Researcher: The starting design is a nanobody against a DUF3892 domain-containing protein from Algoriphagus.

Target sequence: MTRLRILCCKKFQDSEQKIEITQVGGVNARGEKWAISTKDAVHGIQNGDYEFYIVHEFQELEVLVSEDPEKHLFARGLGYLHNLLEDLPDCP

Starting nanobody: QVQLQESGGGLVQPGGSLRLSCAASGFTSSIKNRGWFRQAPGKEREFVAASFRLMDVTNYADSVKGRFTISTDNAKNTVYLQMNSLNSGDTAVYYCAADVKSDHLRYRPSDYDYWGQGTQVTVSS

Here is the predicted structure of the unmutated complex.
């Protein structure tokens, strides 16, 4: 199973101040930047094409797909209650 | 338009190896996925391996995992299939294919836009 590091995301905040992750991105082995929609990322995870992780405070955290019908990406742990993907820098 | 040409097929003994090549020409910058499929007589075309260029992700059919390796040479617009430990179940016409629209791996023949003519691989004792 290919493991890919997410380095950045694209965020959208609606009127309820709920943050939505709309894209995730990283760098491939050739040093080229990539970015894909959350929908495509969810598709790849659920098909078993790859898995994603982030690094937060020097620890790898698995990126998971939520169980609700709207399928969201999240990473939680290290004592934090919020989705740690929200702490990533914006993709360029 | 994208044109694909396979090469490297042939006759090999069980346990042997072959390396297939698939050269692409035309609008090669549009290619997002490269795939290998195979078709034995009287059977449907089946997935062998695929490579998604953007993220360098590859995957394989269960029947070939650990024995086959897909790789790419972007400077030559060529994808390869290294086939090791061949057995009689690997006998088939092998096709390369290209998908120009998907931002993820594709597994079905209907997912691919362009096809080569095929190259015969025969494994016999």
């Amino acid at each position: 199973m290919t493991r890919l590091r997410i380095l950045c995301c694209k965020k959208f905040q609606d009127s309820e101040q709920k943050i939505e992750i709309t894209q995730v991105g990283g760098v491939n082995a050739r040093g080229e930047k990539w970015a894909i929609s959350t929908k495509d990322a969810v598709h790849g995870i659920q098909n078993g094409d790859y898995e994603f992780y982030i690094v937060h405070e020097f620890q790898e955290l698995e990126v998971l797909v939520s169980e609700d019908p709207e399928k969201h990406l999240f990473a939680r742990g290290l004592g934090y209650l919020h989705n740690l993907l929200e702490d990533l820098p914006d993709c360029p | 338009q994208v044109q694909l040409q396979e090469s490297g097929g042939g006759l090999v003994q069980p346990g042997g190896s072959l390396r297939l090549s698939c050269a692409a020409s035309g609008f090669t910058s549009s290619i997002k996925n490269r795939g290998w499929f195979r078709q034995a007589p009287g059977k449907e075309r089946e997935f062998v391996a695929a490579s998604f260029r953007l993220m360098d992700v590859t995957n394989y059919a269960d029947s070939v995992k650990g024995r086959f390796t897909i790789s790419t040479d972007n400077a030559k617009n060529t994808v390869y299939l290294q086939m090791n430990s061949l057995n009689s179940g690997d006998t088939a016409v092998y096709y390369c294919a290209a998908d120009v629209k998907s931002d993820h791996l594709r597994y079905r023949p209907s997912d691919y836009d362009y096809w080569g003519q095929g190259t015969q691989v025969t494994v016999s004792s």

How does it sit?

Modeller: Numbering each chain sequentially, CDR2 places Met55 against the target's Leu4, Trp34, Ile36, Tyr50 and Phe52, while its Asp56 forms a salt bridge with target Arg30. From CDR3, His104 and Tyr107 hydrogen-bond to target Asp40 and Asp49, respectively. The structures, and every verdict on whether binding rises, falls or holds, come from computation rather than measurement.

Researcher: With that as the reference, what do L105M and Y107W do?

Modeller: Predicted affinity is much lower. Both original residues lie against target Asp49, and tryptophan lacks the hydroxyl that tyrosine can offer a carboxylate. That may matter, but the variant has no reliable pose.

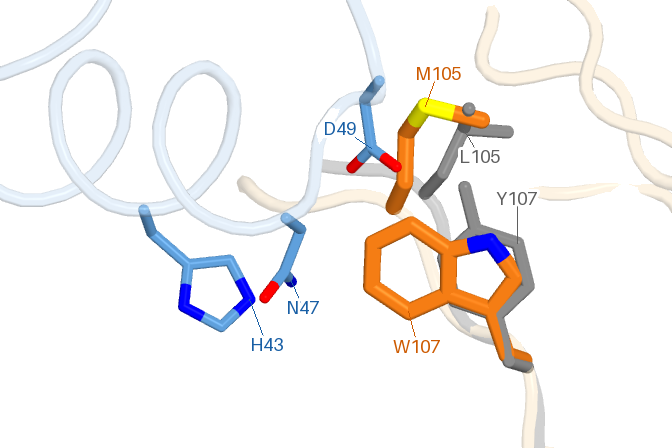
Y107W and L105M, overlaid on the reference pose near target His43, Asn47 and Asp49, with old side chains gray, new ones orange and target residues blue. Dashes in these pictures mark polar contacts in a single prediction; some don't hold up in repeat predictions, and the text doesn't count them.

Researcher: What about D56Q with L105H?

Modeller: That ranks far lower. Glutamine lacks the charge that pairs with target Arg30, and histidine makes position 105 more polar. With the binding geometry uncertain, either could be responsible.

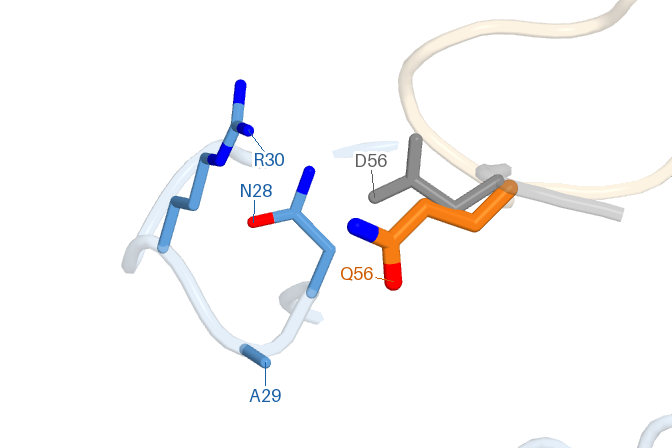
D56Q beside target Asn28, Ala29 and Arg30.

Researcher: And L54I, D56N and D103E?

Modeller: They are expected to reduce affinity sharply, and no convincing complex emerges. Asparagine keeps aspartate's shape without its charge, Glu103 remains acidic where Asp103 neighbours target Asp40, and isoleucine alters the branching of a side chain resting on target Trp34.

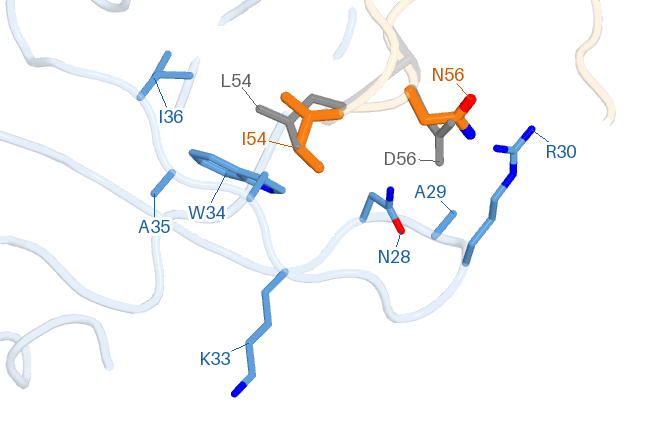
L54I and D56N near target Asn28, Arg30 and Trp34.

Researcher: How does a round with L54P, D103N and L105I fare?

Modeller: It ranks higher and becomes the reference. Pro54 keeps the backbone hydrogen bond to target Asn28, though not the packing on Trp34, and Ile105 still meets target Asp49. Asn103 makes no lasting contact but removes a negative charge near target Asp40, plausibly easing repulsion. The binder's Arg53 now packs against target Arg30, and its Thr58 gains a backbone hydrogen bond to target Thr2. No swap can be credited alone.

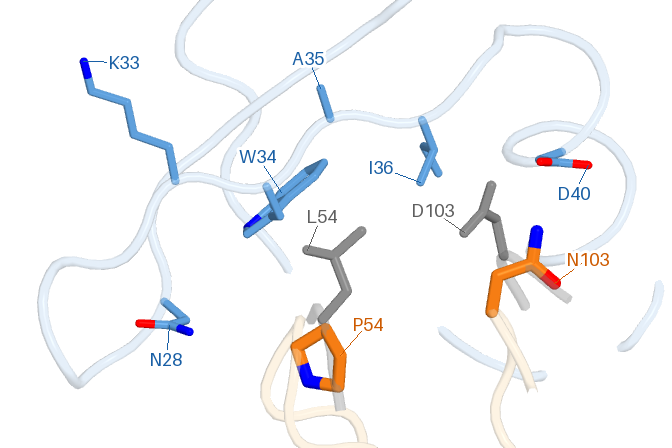
L54P and D103N with target Asn28, Trp34 and Asp40.

Researcher: From there, D56Y, T58F and I105G?

Modeller: Predicted affinity is far lower. Tyr56 leans on target Arg30 but loses the salt bridge and the hydrogen bond to Ala29's backbone. Phe58 leaves target Thr2, and the binder's Arg53 lets go of Arg30. Gly105 trades packing for a backbone hydrogen bond to target Asp49. New packing by the binder's Phe52 and Pro54 apparently cannot compensate.

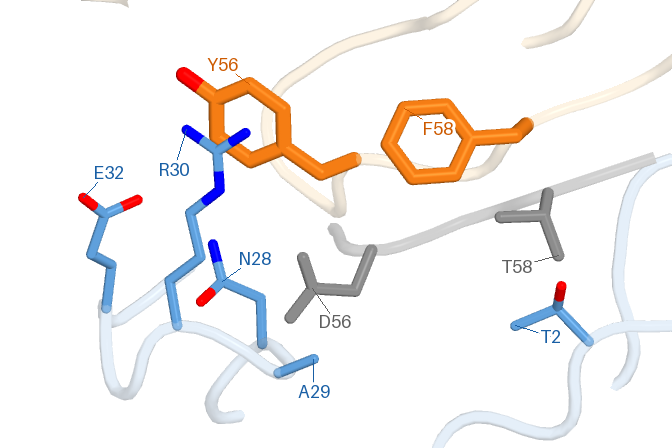
D56Y and T58F near target Thr2, Asn28 and Arg30.

Researcher: What follows from P54N, D56F and I105T?

Modeller: The design ranks much lower, with no dependable placement. Phenylalanine cannot form a salt bridge with target Arg30, asparagine gives up proline's rigidity, and threonine adds polarity at 105.

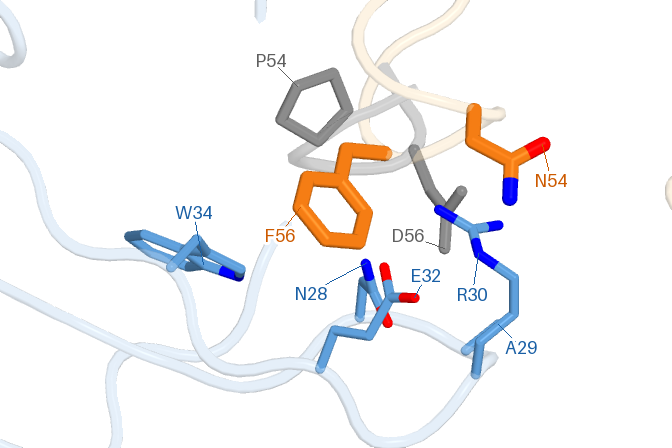
D56F and P54N, overlaid on the reference pose by target Asn28, Arg30 and Trp34.

Researcher: Consider R53I, T58A and N59Y.

Modeller: A large drop in affinity is predicted. Isoleucine cannot reproduce Arg53's salt bridge with target Glu32. However, Thr58 bonds through its backbone and Asn59 only grazes the target, so their part is unclear, and there is no trustworthy pose to consult.

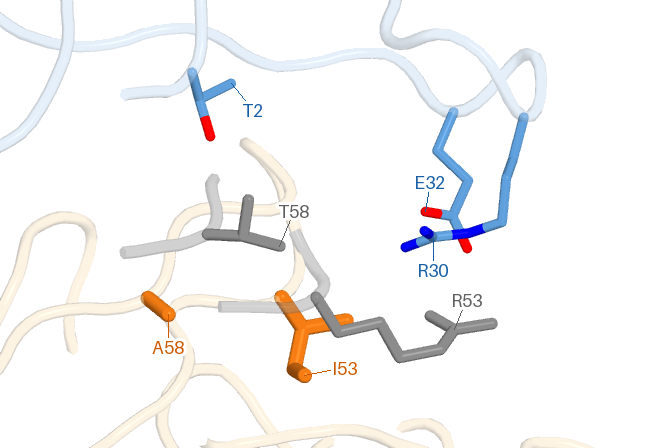
R53I and T58A with target Thr2, Arg30 and Glu32.

Researcher: And R53K with D56Y?

Modeller: This pair also ranks far lower, its pose unresolved. Lysine could still pair with target Glu32, but Tyr56 removes the acid facing target Arg30, possibly leaving two positive charges close together.

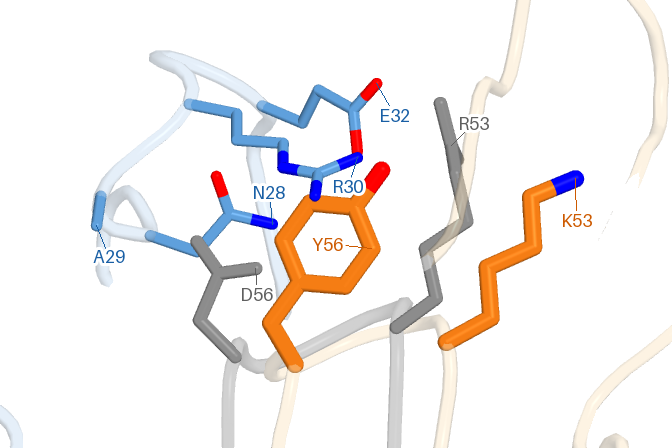
D56Y and R53K beside target Arg30 and Glu32.

Researcher: What about P54N, V57F and I105H?

Modeller: They are expected to reduce affinity greatly. Val57 sits against target Tyr50 and Ile105 against target Asp49. Rings may fit those spots poorly, though the prediction settles on no clear arrangement.

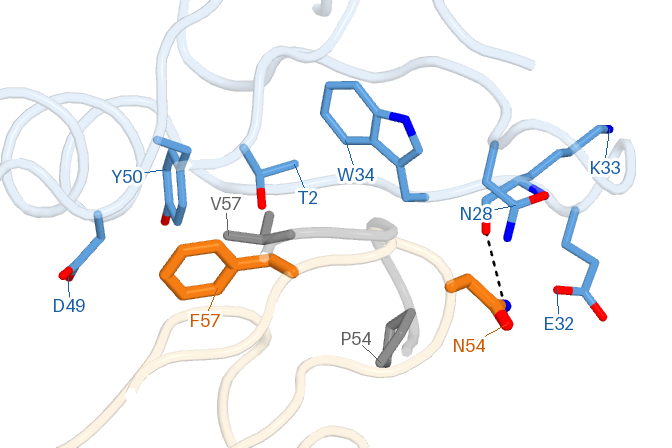
V57F and P54N near target Asn28, Trp34 and Tyr50.

Researcher: How about R53Y and I105V?

Modeller: Predicted affinity is higher, so both swaps enter the reference. Tyr53 packs on target Glu32 and hydrogen-bonds to it, replacing arginine's salt bridge and its contacts with target Arg30. Removing that like-charge pairing may help. Val105 preserves the packing on target Asp49. The binder's Pro54 now reaches target Trp34, its Asn59 bonds to Asp49's backbone, and its Asp56 exchanges the bond to target Ala29 for contact with Asn28. The gain belongs to the pair.

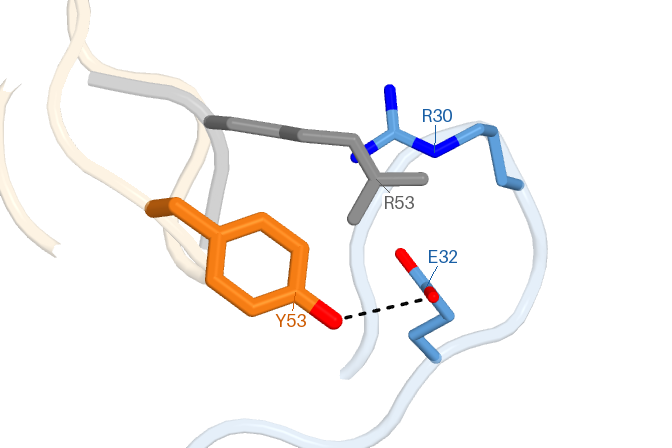
R53Y with target Arg30 and Glu32.

Researcher: On that reference, P54N, D56Y and V57H?

Modeller: The variant ranks much lower and finds no credible pose. The swaps replace the proline on target Trp34, the acid paired with Arg30 and the valine against Thr2 and Tyr50, perhaps unsettling CDR2 as a whole.

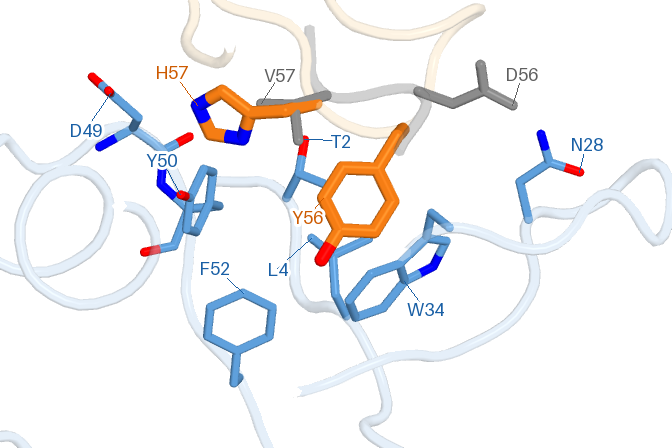
D56Y and V57H, overlaid on the reference pose near target Thr2, Asn28 and Tyr50.

Researcher: What do M55L, V57P and H104L do?

Modeller: Predicted affinity falls steeply, and the placement is uncertain. Branched leucine may not follow methionine into the target's hydrophobic patch, and proline restricts the backbone at 57. Leu104 cannot make histidine's side-chain hydrogen bond to target Asp40.

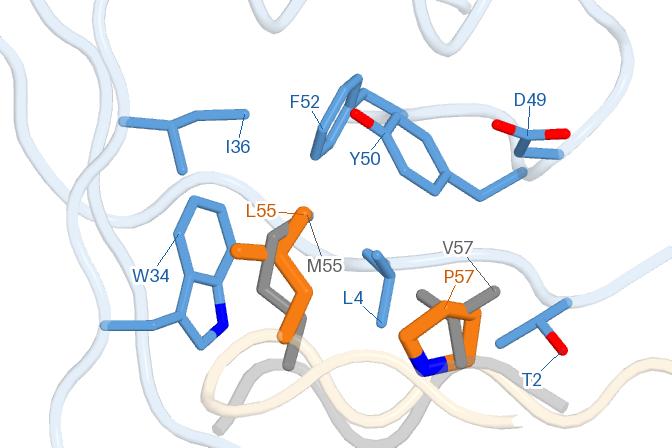
M55L and V57P by target Leu4, Trp34, Ile36, Tyr50 and Phe52.

Researcher: And V57N with V105Y?

Modeller: That is expected to reduce affinity substantially. One valine, against target Thr2 and Tyr50, turns polar, while the other, against target Asp49, becomes bulky. Without a firm pose, the cause stays open.

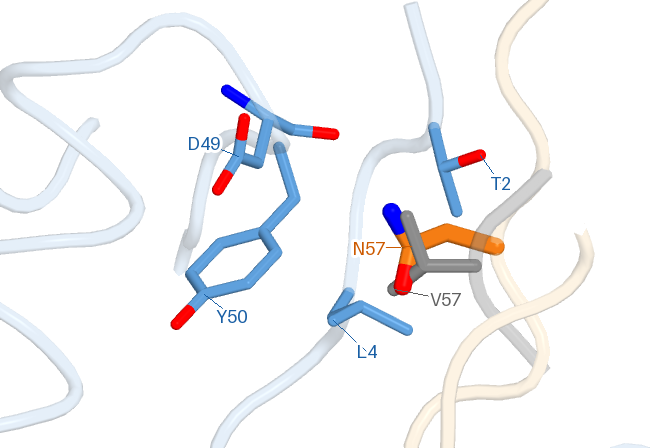
V57N, overlaid on the reference pose beside target Thr2 and Tyr50.

Researcher: What happens with Y53F, P54Q and T58M?

Modeller: The round ranks far lower. Lacking the hydroxyl, Phe53 leaves target Glu32 for Arg30, and Met58 loses the backbone bond to target Thr2. Gln54 keeps proline's contacts. The binder's Asp56 regains its bond to target Ala29, but its Val57, Asn59 and His104 each shed contact, suggesting a wider shift.

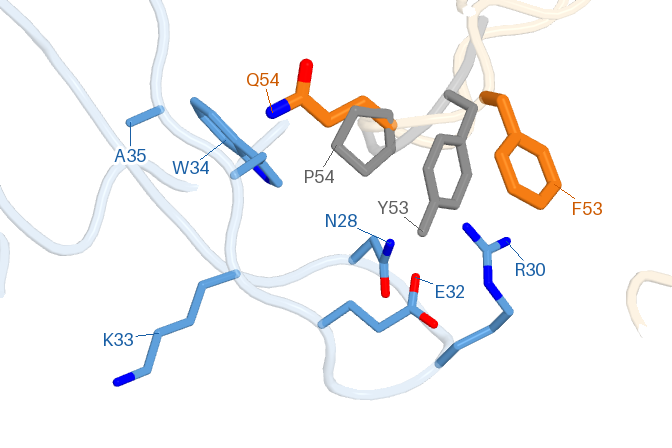
P54Q and Y53F with target Asn28, Arg30, Glu32 and Trp34.

Researcher: And M55F, K101S and H104L?

Modeller: Predicted affinity is much lower. Phe55 touches the same target residues as methionine, and position 101 has no persistent contact either way. Leu104 still touches target Asp40 but loses the hydrogen bond and the packing on His43. The binder's Thr58 and Asn59 lose their hydrogen bonds too. Leu104 is a plausible cause, though Phe55 could be displacing CDR2.

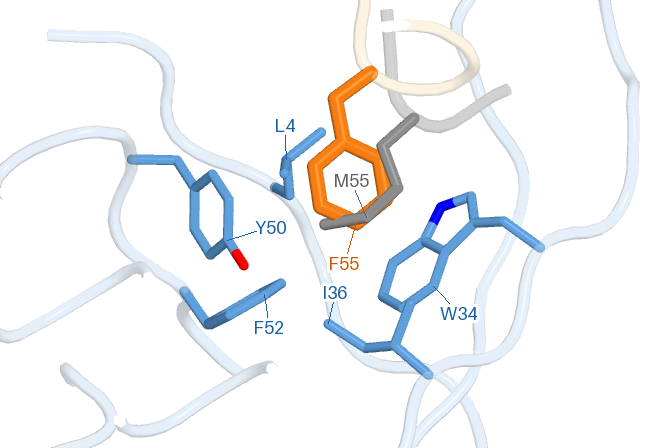
M55F among target Leu4, Trp34, Ile36, Tyr50 and Phe52.

Researcher: What about D56T and V57W?

Modeller: They rank far lower, with no well-defined complex. Threonine gives up the salt bridge to target Arg30, and tryptophan may crowd target Thr2 and Tyr50.

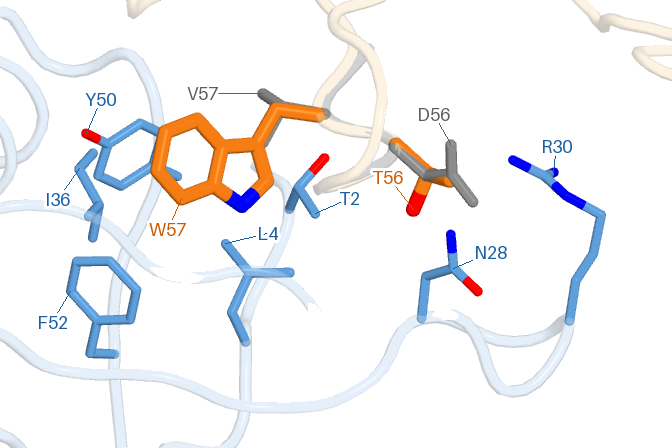
V57W and D56T, overlaid on the reference pose near target Thr2, Arg30 and Tyr50.

Researcher: Which design comes out best overall?

Modeller: The reference carrying R53Y, L54P, D103N and L105V relative to the start. Its predicted affinity is far higher than the starting design's, and its interface is modelled with confidence.

Final sequence: QVQLQESGGGLVQPGGSLRLSCAASGFTSSIKNRGWFRQAPGKEREFVAASFYPMDVTNYADSVKGRFTISTDNAKNTVYLQMNSLNSGDTAVYYCAADVKSNHVRYRPSDYDYWGQGTQVTVSS

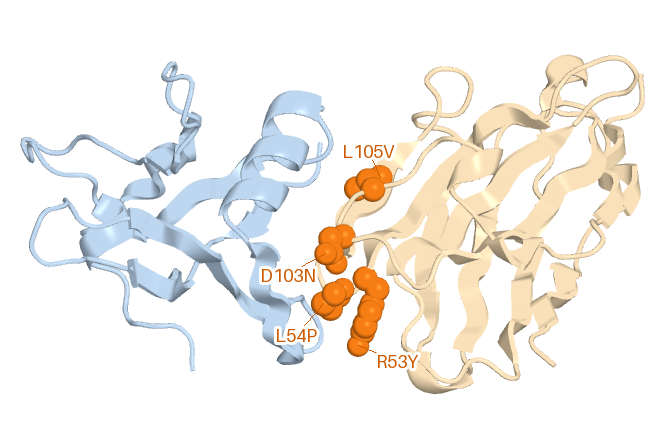
The final complex, with the target pale blue, the binder pale orange and side chains that differ from the start as orange spheres.

Researcher: So what does this target want from a binder?

Modeller: In CDR2, the predictions favor flexible Met55 on the target's hydrophobic patch, flanked by Pro54 on Trp34 and negatively charged Asp56 facing Arg30. Tyr53 supplies a ring and hydrogen-bond donor for target Glu32, and small, nonpolar Val57 suits target Tyr50. The binder's Thr58 and Asn59 add hydrogen bonds to target Thr2 and Asp49.

In CDR3, they favor the donors His104 and Tyr107 for target Asp40 and Asp49, neutral Asn103, and a compact, branched hydrocarbon side chain at 105.

They argue against like charges near target Arg30 or Asp40, removing the acid at 56 or the donors at 104 and 107, and bulky or polar residues at 57 and 105. Since every round combines swaps, these preferences are inferences from shared outcomes.